The target is signal peptidase I from a Candidatus Woesearchaeota archaeon, possibly just one domain of the enzyme. The binding site spans several of its β-strands, including the last one in the chain, along with nearby loops and a helix.

Target sequence: MKAPERASPGDHVQENQIHVYNDKVVLEVQGAKWASFTNTNSMDPYLDAEANSLEITPKSSNEIKTGDIISYYSGITGDLIVHRVVEKGTDENGTYFMVKGDNNPQRDPEKIRFDQVHGVLIGIIY

The starting design is an 86-residue minibinder: GEAYLPLNLNKKVLRALGLDRLKGFDVRFKVKRFSLVDDDDGGFTFTAVAVLDDDDDDDDDLDDIVFRITIVLDKDGNLKIVISPQ

The predicted pose of the binder on its target:
């Protein structure tokens, strides 16, 4: 059995958003938001009720890559779910993502479309 | 207790911090001290003193590198992350 593949998140901060000074590096991001998680049992111990995330709102599906952690509204439950993208593909309806909670043995059953995506995580504080 | 701040840093940031020999995709900072202030205007300020942690083994040279990390998010969604070596 192979070890699980773990793709790295995409590069969500462009070069013109990175400012390098003599004594510090400054990253500037627009469209960011802070989110607290309250329903994250599938991501325990990674994301519990005390976990906080920094997210950006992606402008298109091109900004989301395998390995990213996204928050999305499930079409099945209506809940905001935070899981890792394990597959990005295209079908007759366009781009879709398959996601999986890191602690879950199986990926989520639904194809995620861009209009369901709330944000892409760029940092976690827990 | 221990806390981590995983950030996806590109090569430009890694070079500016003197970390360009790292090839990891998830750079994690082990947080030593922090404060989180809820701004009355709907923003947040997070300030931390953090140590770089890129694996389970802390024997390599990188666990001696200390950073100050400040994260400011204003009510309009403007995020500023400041990383400075100590």
């Amino acid at each position: 059995m192979k070890a699980p593949e773990r793709a790295s998140p995409g590069d969500h901060v462009q070069e013109n958003q990175i400012h390098v000074y003599n004594d510090k590096v400054v990253l500037e991001v627009q469209g960011a938001k802070w989110a607290s998680f309250t329903n994250t049992n599938s991501m325990d111990p990674y994301l519990d009720a005390e976990a906080n995330s920094l997210e950006i709102t992606p402008k298109s599906s091109n900004e989301i890559k395998t390995g990213d952690i996204i928050s999305y509204y499930s079409g099945i439950t209506g809940d905001l779910i935070v899981h890792r993208v394990v597959e990005k593909g295209t079908d007759e309806n366009g781009t879709y993502f398959m996601v999986k909670g890191d602690n879950n043995p199986q990926r989520d059953p639904e194809k995620i479309r861009f209009d369901q995506v709330h944000g892409v995580l760029i940092g976690i504080i827990y | 207790g221990e806390a981590y701040l995983p950030l996806n840093l590109n090569k430009k940031v890694l070079r500016a911090l003197g970390l360009d020999r790292l090839k990891g995709f998830d750079v994690r900072f082990k947080v030593k001290r922090f404060s989180l202030v809820d701004d009355d205007d709907g923003g947040f300020t997070f300030t931390a003193v953090a140590v770089l942690d890129d694996d389970d083994d802390d024997d390599d040279d990188l666990d001696d590198i200390v950073f100050r990390i400040t994260i400011v998010l204003d009510k309009d969604g403007n995020l500023k992350i400041v990383i400075s070596p100590q």

All structures and outcomes here come from computer prediction, not from experiment. Each round makes replacements in the binder and is compared with the best design so far, initially the starting design.

## Round 1

What does Phe46Leu + Leu79Gln do? Binder Phe46 rests on target Ile125, and binder Leu79 on target Val29, Ala32 and Leu54.

Prediction: The variant is far less likely to bind, by the model, and is dropped. No reliable pose emerges, but a smaller side chain and a polar amide plausibly weaken hydrophobic packing.

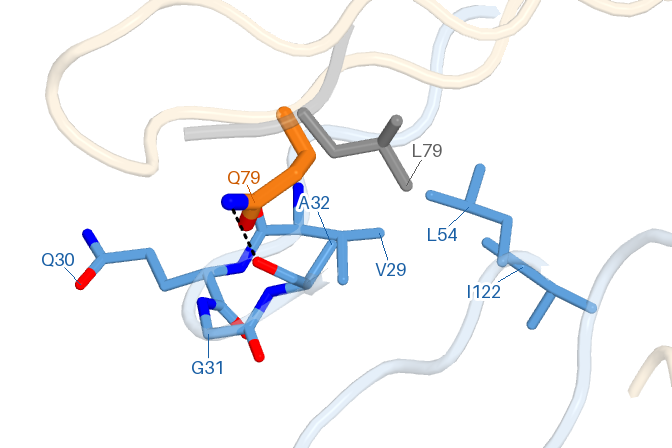
Leu79Gln near target Val29, Ala32 and Leu54, with the old side chain gray, the new one orange and target residues blue. The close-ups each come from a single predicted structure, whose polar contacts are dashed; the description keeps to bonds found in a majority of the models.

## Round 2

How does Phe25His + Gly77Val fare? Binder Phe25 has no stable target contact, while Gly77 forms backbone hydrogen bonds with target Gly31 and Ala32.

Prediction: The calculation disfavors the pair, which is discarded. The model cannot place this binder with confidence. Valine may be unable to adopt the backbone shape that glycine allows.

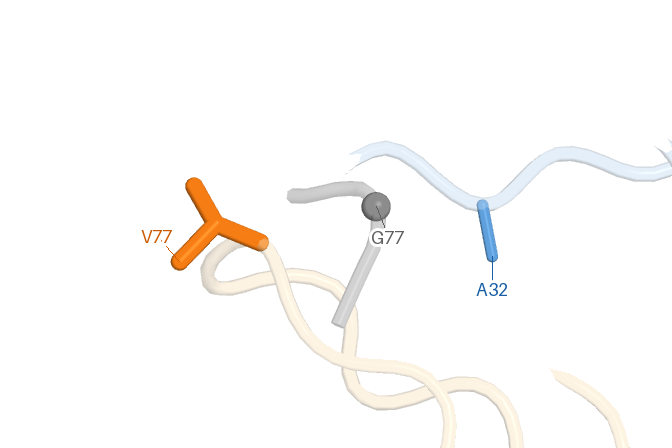
Gly77Val beside target Ala32.

## Round 3

What follows from Lys12His + Lys80Tyr? Binder Lys12 touches target Glu15 and Ile18, and Lys80 lies against target Val26.

Prediction: The variant is predicted to bind more weakly and is not kept. Its pose is uncertain, though losing positive charge near target Glu15 and Glu28 could be responsible.

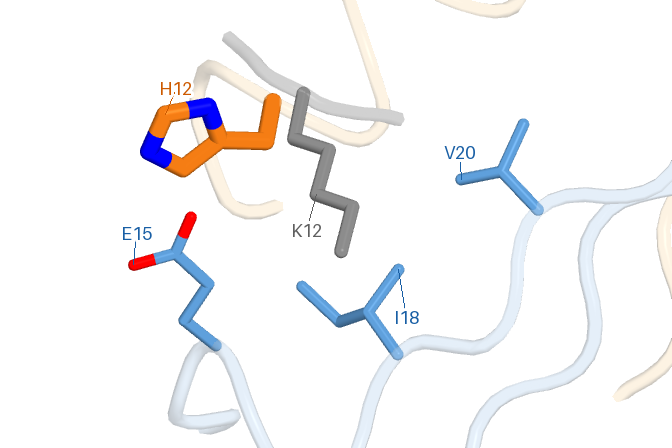
Lys12His near target Glu15, Ile18 and Val20.

## Round 4

What about Asn8Ile + Lys12Arg + Asp26Glu? Binder Asn8 touches target Pro9, Lys12 meets target Glu15 and Ile18, and Asp26 has no lasting partner.

Prediction: The predicted effect is positive, and all three replacements carry forward. Binder Ile8 adds packing and backbone hydrogen bonding with target Ile122. Arg12 forms a salt bridge with target Glu15, and the longer Glu26 reaches target Arg84 for another. Any of these could contribute.

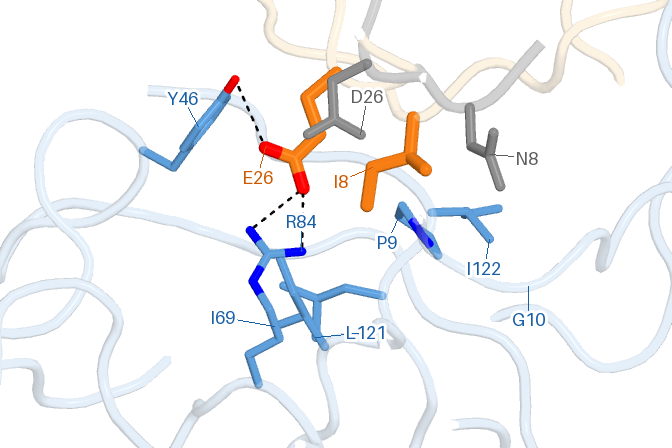
Asn8Ile and Asp26Glu near target Pro9, Arg84 and Ile122.

## Round 5

How does Leu5Val + Leu73Phe compare? Binder Leu5 contacts target Ile125, and Leu73 sits against target Ala32, Lys33 and Trp34.

Prediction: This design is less likely to bind, by the model, and is set aside. Phe73 keeps the same partners, but Val5 only grazes target Ile124 and Ile125, and binder Arg12 stops packing against target Ile18. The looser packing may explain the decline.

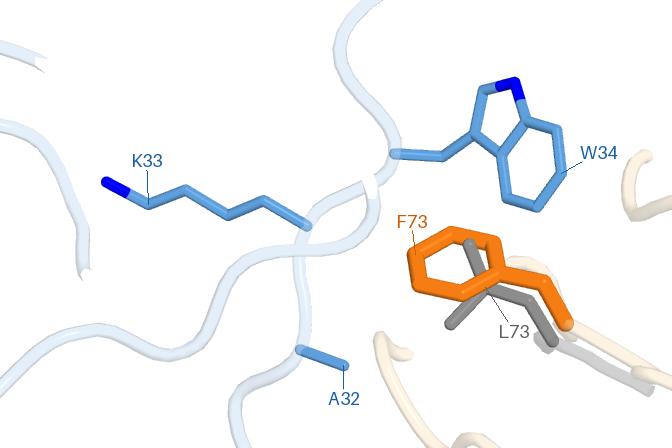
Leu73Phe against target Ala32, Lys33 and Trp34.

## Round 6

What happens with Ala3Leu + Ile71Val? Binder Ala3 brushes target Tyr126, and Ile71 rests on target Leu54.

Prediction: The calculation finds little difference, so neither is adopted. Leu3 reaches target Ile125 as the binder's first strand shifts its pairing, while Val71 nearly loses target Leu54. Gains and losses may cancel.

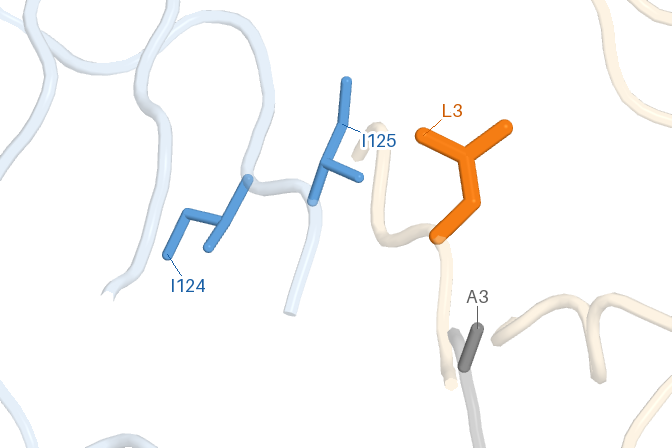
Ala3Leu near target Ile124 and Ile125, with the old binder laid onto the new pose.

## Round 7

What comes of Ile8Met + Leu73Asp? Binder Ile8 contacts target Pro9 and Ile122, and Leu73 covers target Ala32, Lys33 and Trp34.

Prediction: Binding is predicted to be much weaker, and the pair is rejected. The pose shifts, Met8 lacks the backbone bond to target Ile122, and Asp73 finds no stable partner. A carboxylate probably suits this largely nonpolar patch poorly.

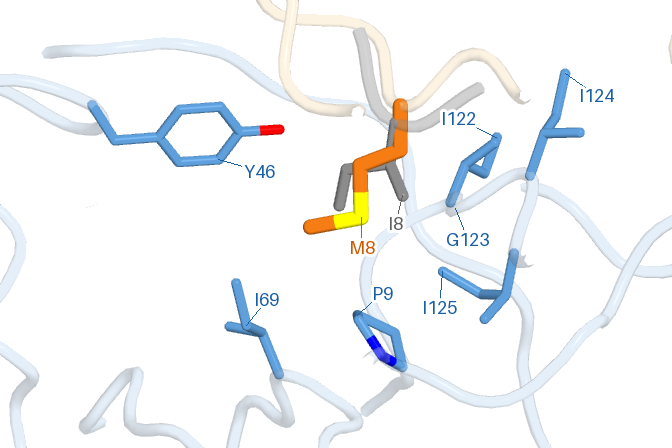
Ile8Met near target Ile69, Ile122 and Gly123.

## Round 8

What does Pro6Ser + Lys80Arg change? Binder Pro6 touches target Tyr46, Ile124 and Tyr126, and Lys80 touches target Val26.

Prediction: The design is predicted to bind more tightly, so both are kept. Ser6 retains backbone pairing with target Ile124 and hydrogen-bonds to target Tyr126. Arg80 gains a salt bridge with target Glu28, though it nears the like-charged target Lys24. The salt bridge may help, as may removing proline, which generally fits strands poorly.

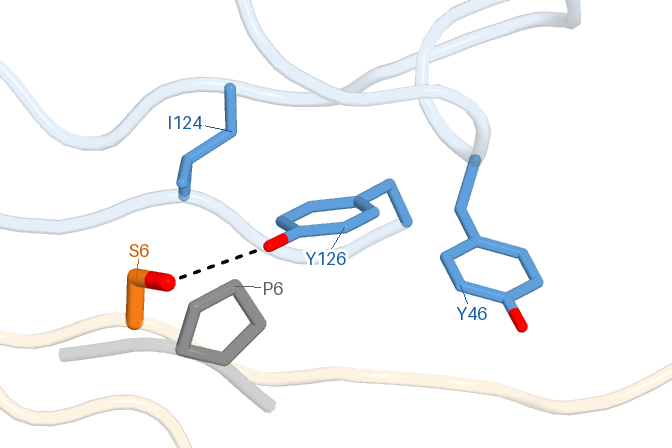
Pro6Ser near target Tyr46, Ile124 and Tyr126.

## Round 9

How does Ala3Val + Phe25Asn turn out? Binder Ala3 lightly touches target Tyr126, and Phe25 now skims target Ser8 and Pro9.

Prediction: The calculation favors this variant, which becomes the best design so far. Val3 remains peripheral, while Asn25 hydrogen-bonds to the backbone of target Pro9, perhaps securing that loop. Binder Glu26 also gains contact with target Pro9, and binder Asp38 with target Trp34.

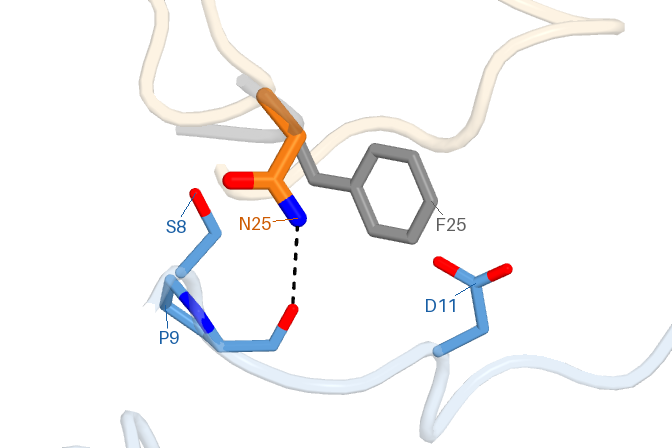
Phe25Asn near target Ser8, Pro9 and Asp11.

## Round 10

What is the effect of Tyr4Phe + Leu36Tyr + Asp38Pro? Binder Tyr4 pairs with and leans on target Tyr126, Leu36 grazes target Asn52, and Asp38 touches target Trp34.

Prediction: The predicted effect is neutral, and nothing carries forward. Phe4 preserves the contacts, suggesting the hydroxyl is dispensable. Tyr36 and Pro38 make no lasting contact, at little apparent cost.

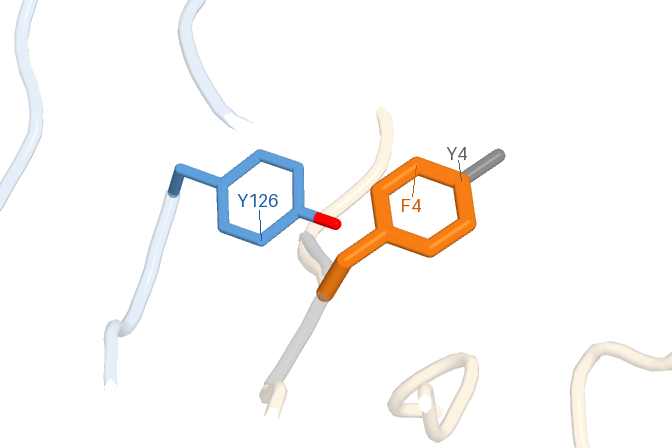
Tyr4Phe beside target Tyr126.

## Round 11

And Tyr4Phe + Leu5Ile + Leu73Phe? Binder Tyr4 meets target Tyr126, Leu5 now only skims target Ile124 to Tyr126, and Leu73 contacts target Ala32 to Trp34.

Prediction: The variant is about as likely to bind, by the model, and is not adopted. Each new residue largely repeats its predecessor's contacts. Phe73 seems tolerable, which hints that Leu5Val was the problem in round 5, although the surrounding sequence differs.

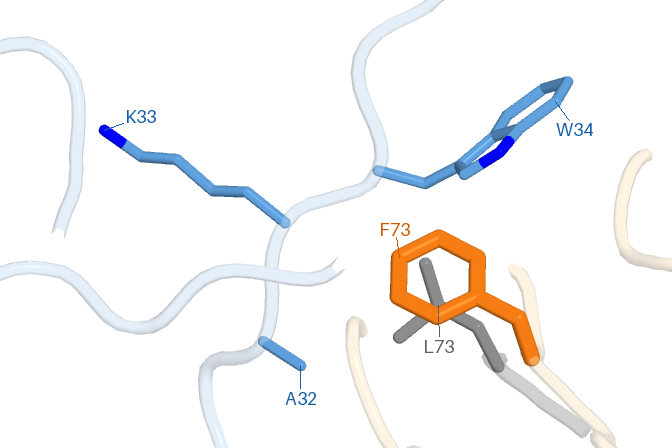
Leu73Phe with target Ala32, Lys33 and Trp34.

## Round 12

What does Arg12Lys + Arg28Lys + Pro85Phe bring? Binder Arg12 forms a salt bridge with target Glu15, Arg28 brushes target Pro45 and Tyr126, and Pro85 brushes target Asp23.

Prediction: Predicted binding hardly changes, so the best design so far stands. Lys12 loses the salt bridge but keeps its hydrogen bonds to the target backbone. Lys28 settles against target Tyr126, and Phe85 against target Asp23 and Lys24, possibly compensating.

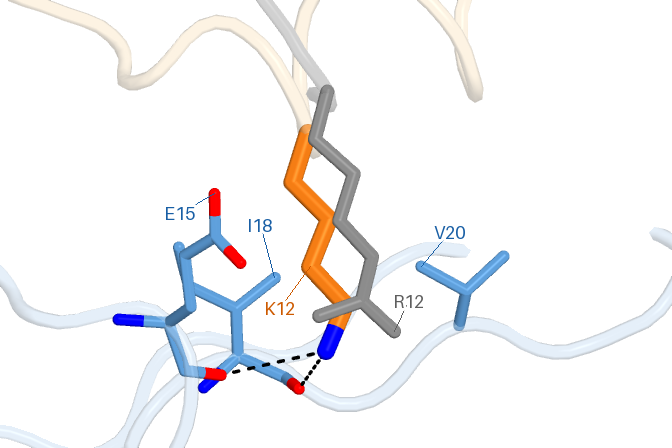
Arg12Lys near target Glu15, Ile18 and Val20.

## Round 13

How does Leu9Gln + Ala16Leu + Glu26Asp fare? Binder Leu9 grazes target Leu27, Ala16 touches target Val20, and Glu26 contacts target Pro9 and Arg84.

Prediction: The calculation strongly disfavors the set, and it is dropped. Asp26 pairs with target Arg6 instead of Arg84, and binder Asn25 loses its hydrogen bond. Leu16 still touches target Val20, while Gln9 skims target Ser8 and Pro9. The shorter acid may fall short of Arg84, though the other replacements could also hurt.

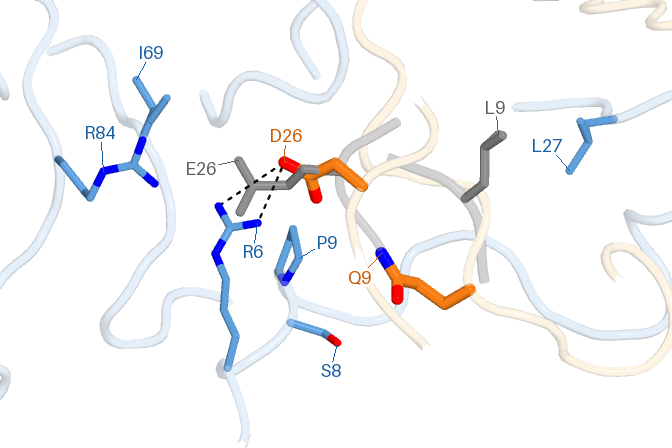
Glu26Asp and Leu9Gln near target Arg6, Pro9, Leu27 and Arg84.

## Round 14

What happens with Glu2Arg + Leu5Lys? Binder Glu2 lightly touches target Tyr126, and Leu5 skims target Ile124 to Tyr126.

Prediction: The predicted effect is strongly negative, and neither is kept. Arg2 hydrogen-bonds to target Asn52 and Lys5 pairs with the backbone of target Tyr126, but the pose shifts and the earlier pairing of binder Tyr4 and Ser6 is lost. Charge beside the target's isoleucines may push the strand out of register.

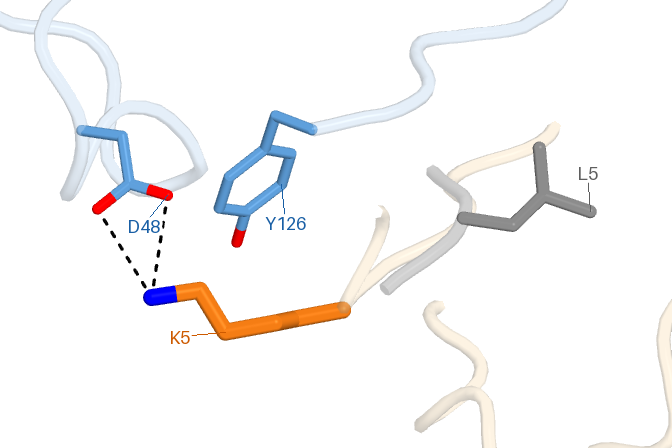
Leu5Lys near target Asp48 and Tyr126, with the old binder laid onto the new pose.

## Round 15

What follows from Glu26Leu + Phe44Val + Ile81Arg? Binder Glu26 pairs with target Arg84, Phe44 rests on target Trp34 and Leu54, and Ile81 packs and pairs with target Leu27.

Prediction: This variant is predicted to bind far more weakly and is discarded. It adopts a different pose, with Leu26 against target Tyr46 and neither Val44 nor Arg81 in stable contact. Losing a salt bridge and hydrophobic anchors together is the likely cause.

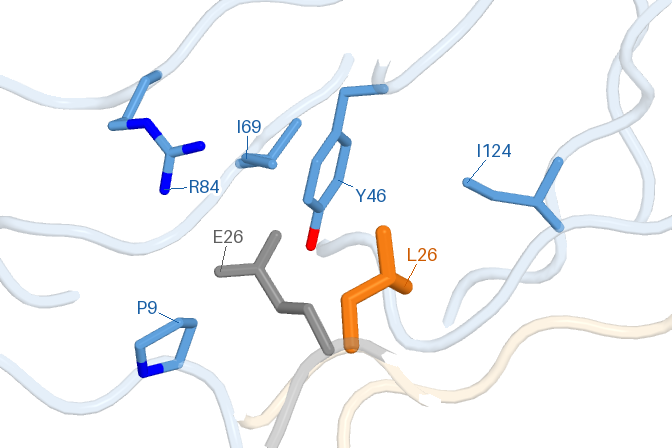
Glu26Leu near target Pro9, Tyr46 and Arg84.

## Round 16

What about Ile8Tyr + Phe46Val + Leu73Lys? Binder Ile8 contacts target Pro9 and Ile122, Phe46 target Ile125, and Leu73 target Ala32 to Trp34.

Prediction: By the model, binding becomes much less likely, so the set is rejected. Tyr8 spreads onto target Ile69, Leu121 and Gly123. However, Val46 trades target Ile125 for Trp34, and Lys73 offers only a hydrogen bond to the backbone of target Ala32. The lost packing probably outweighs the additions.

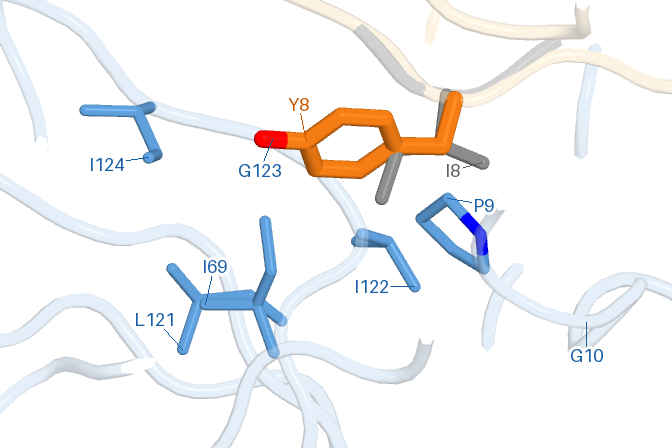
Ile8Tyr near target Pro9, Ile69, Leu121 and Ile122.

## Round 17

What does Ser6Ala + Phe34Tyr + Asp40Glu do? Binder Ser6 hydrogen-bonds to target Ile124 and Tyr126, while Phe34 and Asp40 have no regular target partners.

Prediction: The calculation has no clear preference, and none is retained. Tyr34 and Glu40 remain out of contact. Ala6 keeps the backbone pairing but loses the bond to target Tyr126, suggesting that serine's hydroxyl matters little.

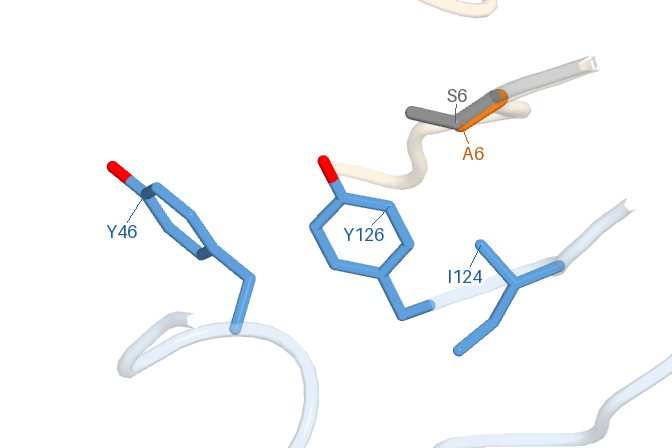
Ser6Ala near target Tyr46, Ile124 and Tyr126.

## Round 18

How does Asn10Pro + Val72Ser compare? Binder Asn10 touches target Asp11 and hydrogen-bonds to target Glu15, while Val72 has no stable target contact.

Prediction: The design is predicted to bind about equally well, and the pair is left out. Pro10 exchanges polar contacts for packing against target Ile18, apparently an even trade. Ser72 stays off the interface.

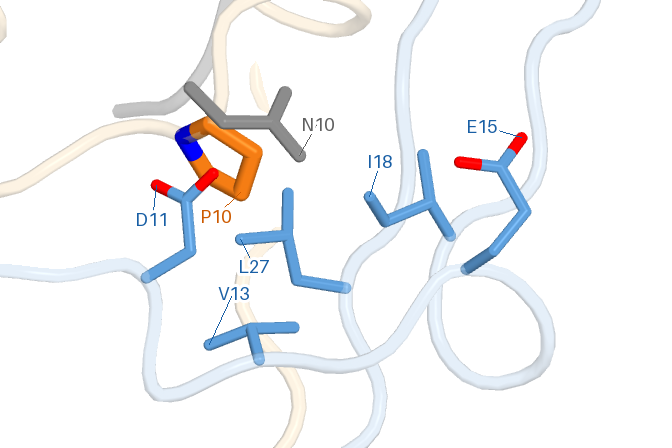
Asn10Pro near target Asp11, Glu15 and Ile18.

## What this target wants from a binder

The overall best is the round 9 design, carrying Ala3Val + Pro6Ser + Asn8Ile + Lys12Arg + Phe25Asn + Asp26Glu + Lys80Arg. It is predicted to bind far more tightly than the start, with a confidently modelled interface.

Final sequence: GEVYLSLILNKRVLRALGLDRLKGNEVRFKVKRFSLVDDDDGGFTFTAVAVLDDDDDDDDDLDDIVFRITIVLDKDGNLRIVISPQ

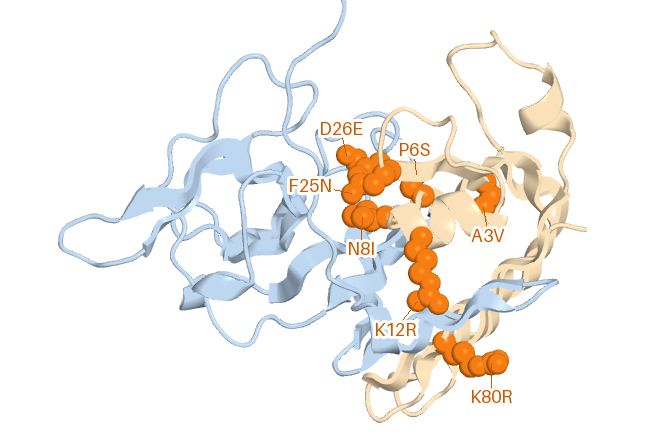
The final complex, with the target pale blue, the binder pale orange and side chains that differ from the start as orange spheres.

The predictions favor backbone pairing along two target strands. Binder positions 4, 6 and 8 pair with target Tyr126, Ile124 and Ile122, while binder 79, 81 and 83 pair with target Val29, Leu27 and Val25, preceded by Gly77 at target Gly31 and Ala32. An aromatic ring suits binder position 4, serine or alanine 6, and isoleucine 8.

They also favor hydrophobic packing from binder Phe44, Phe46, Leu79, Ile81 and leucine or phenylalanine at 73, against target Leu27, Val29, Ala32, Trp34, Leu54 and Ile125. Around these, the preferred polar residues are arginine or lysine at binder 12 near target Glu15, Asn25 by target Pro9, Glu26 for target Arg84, and Arg80 for target Glu28.

Since replacements always came in groups, individual blame is uncertain. Still, the predictions argue against charge at binder 5, 73 or 81, glutamine at 79, valine at 77, smaller side chains at 44 or 46, and shortening or removing the acid at 26.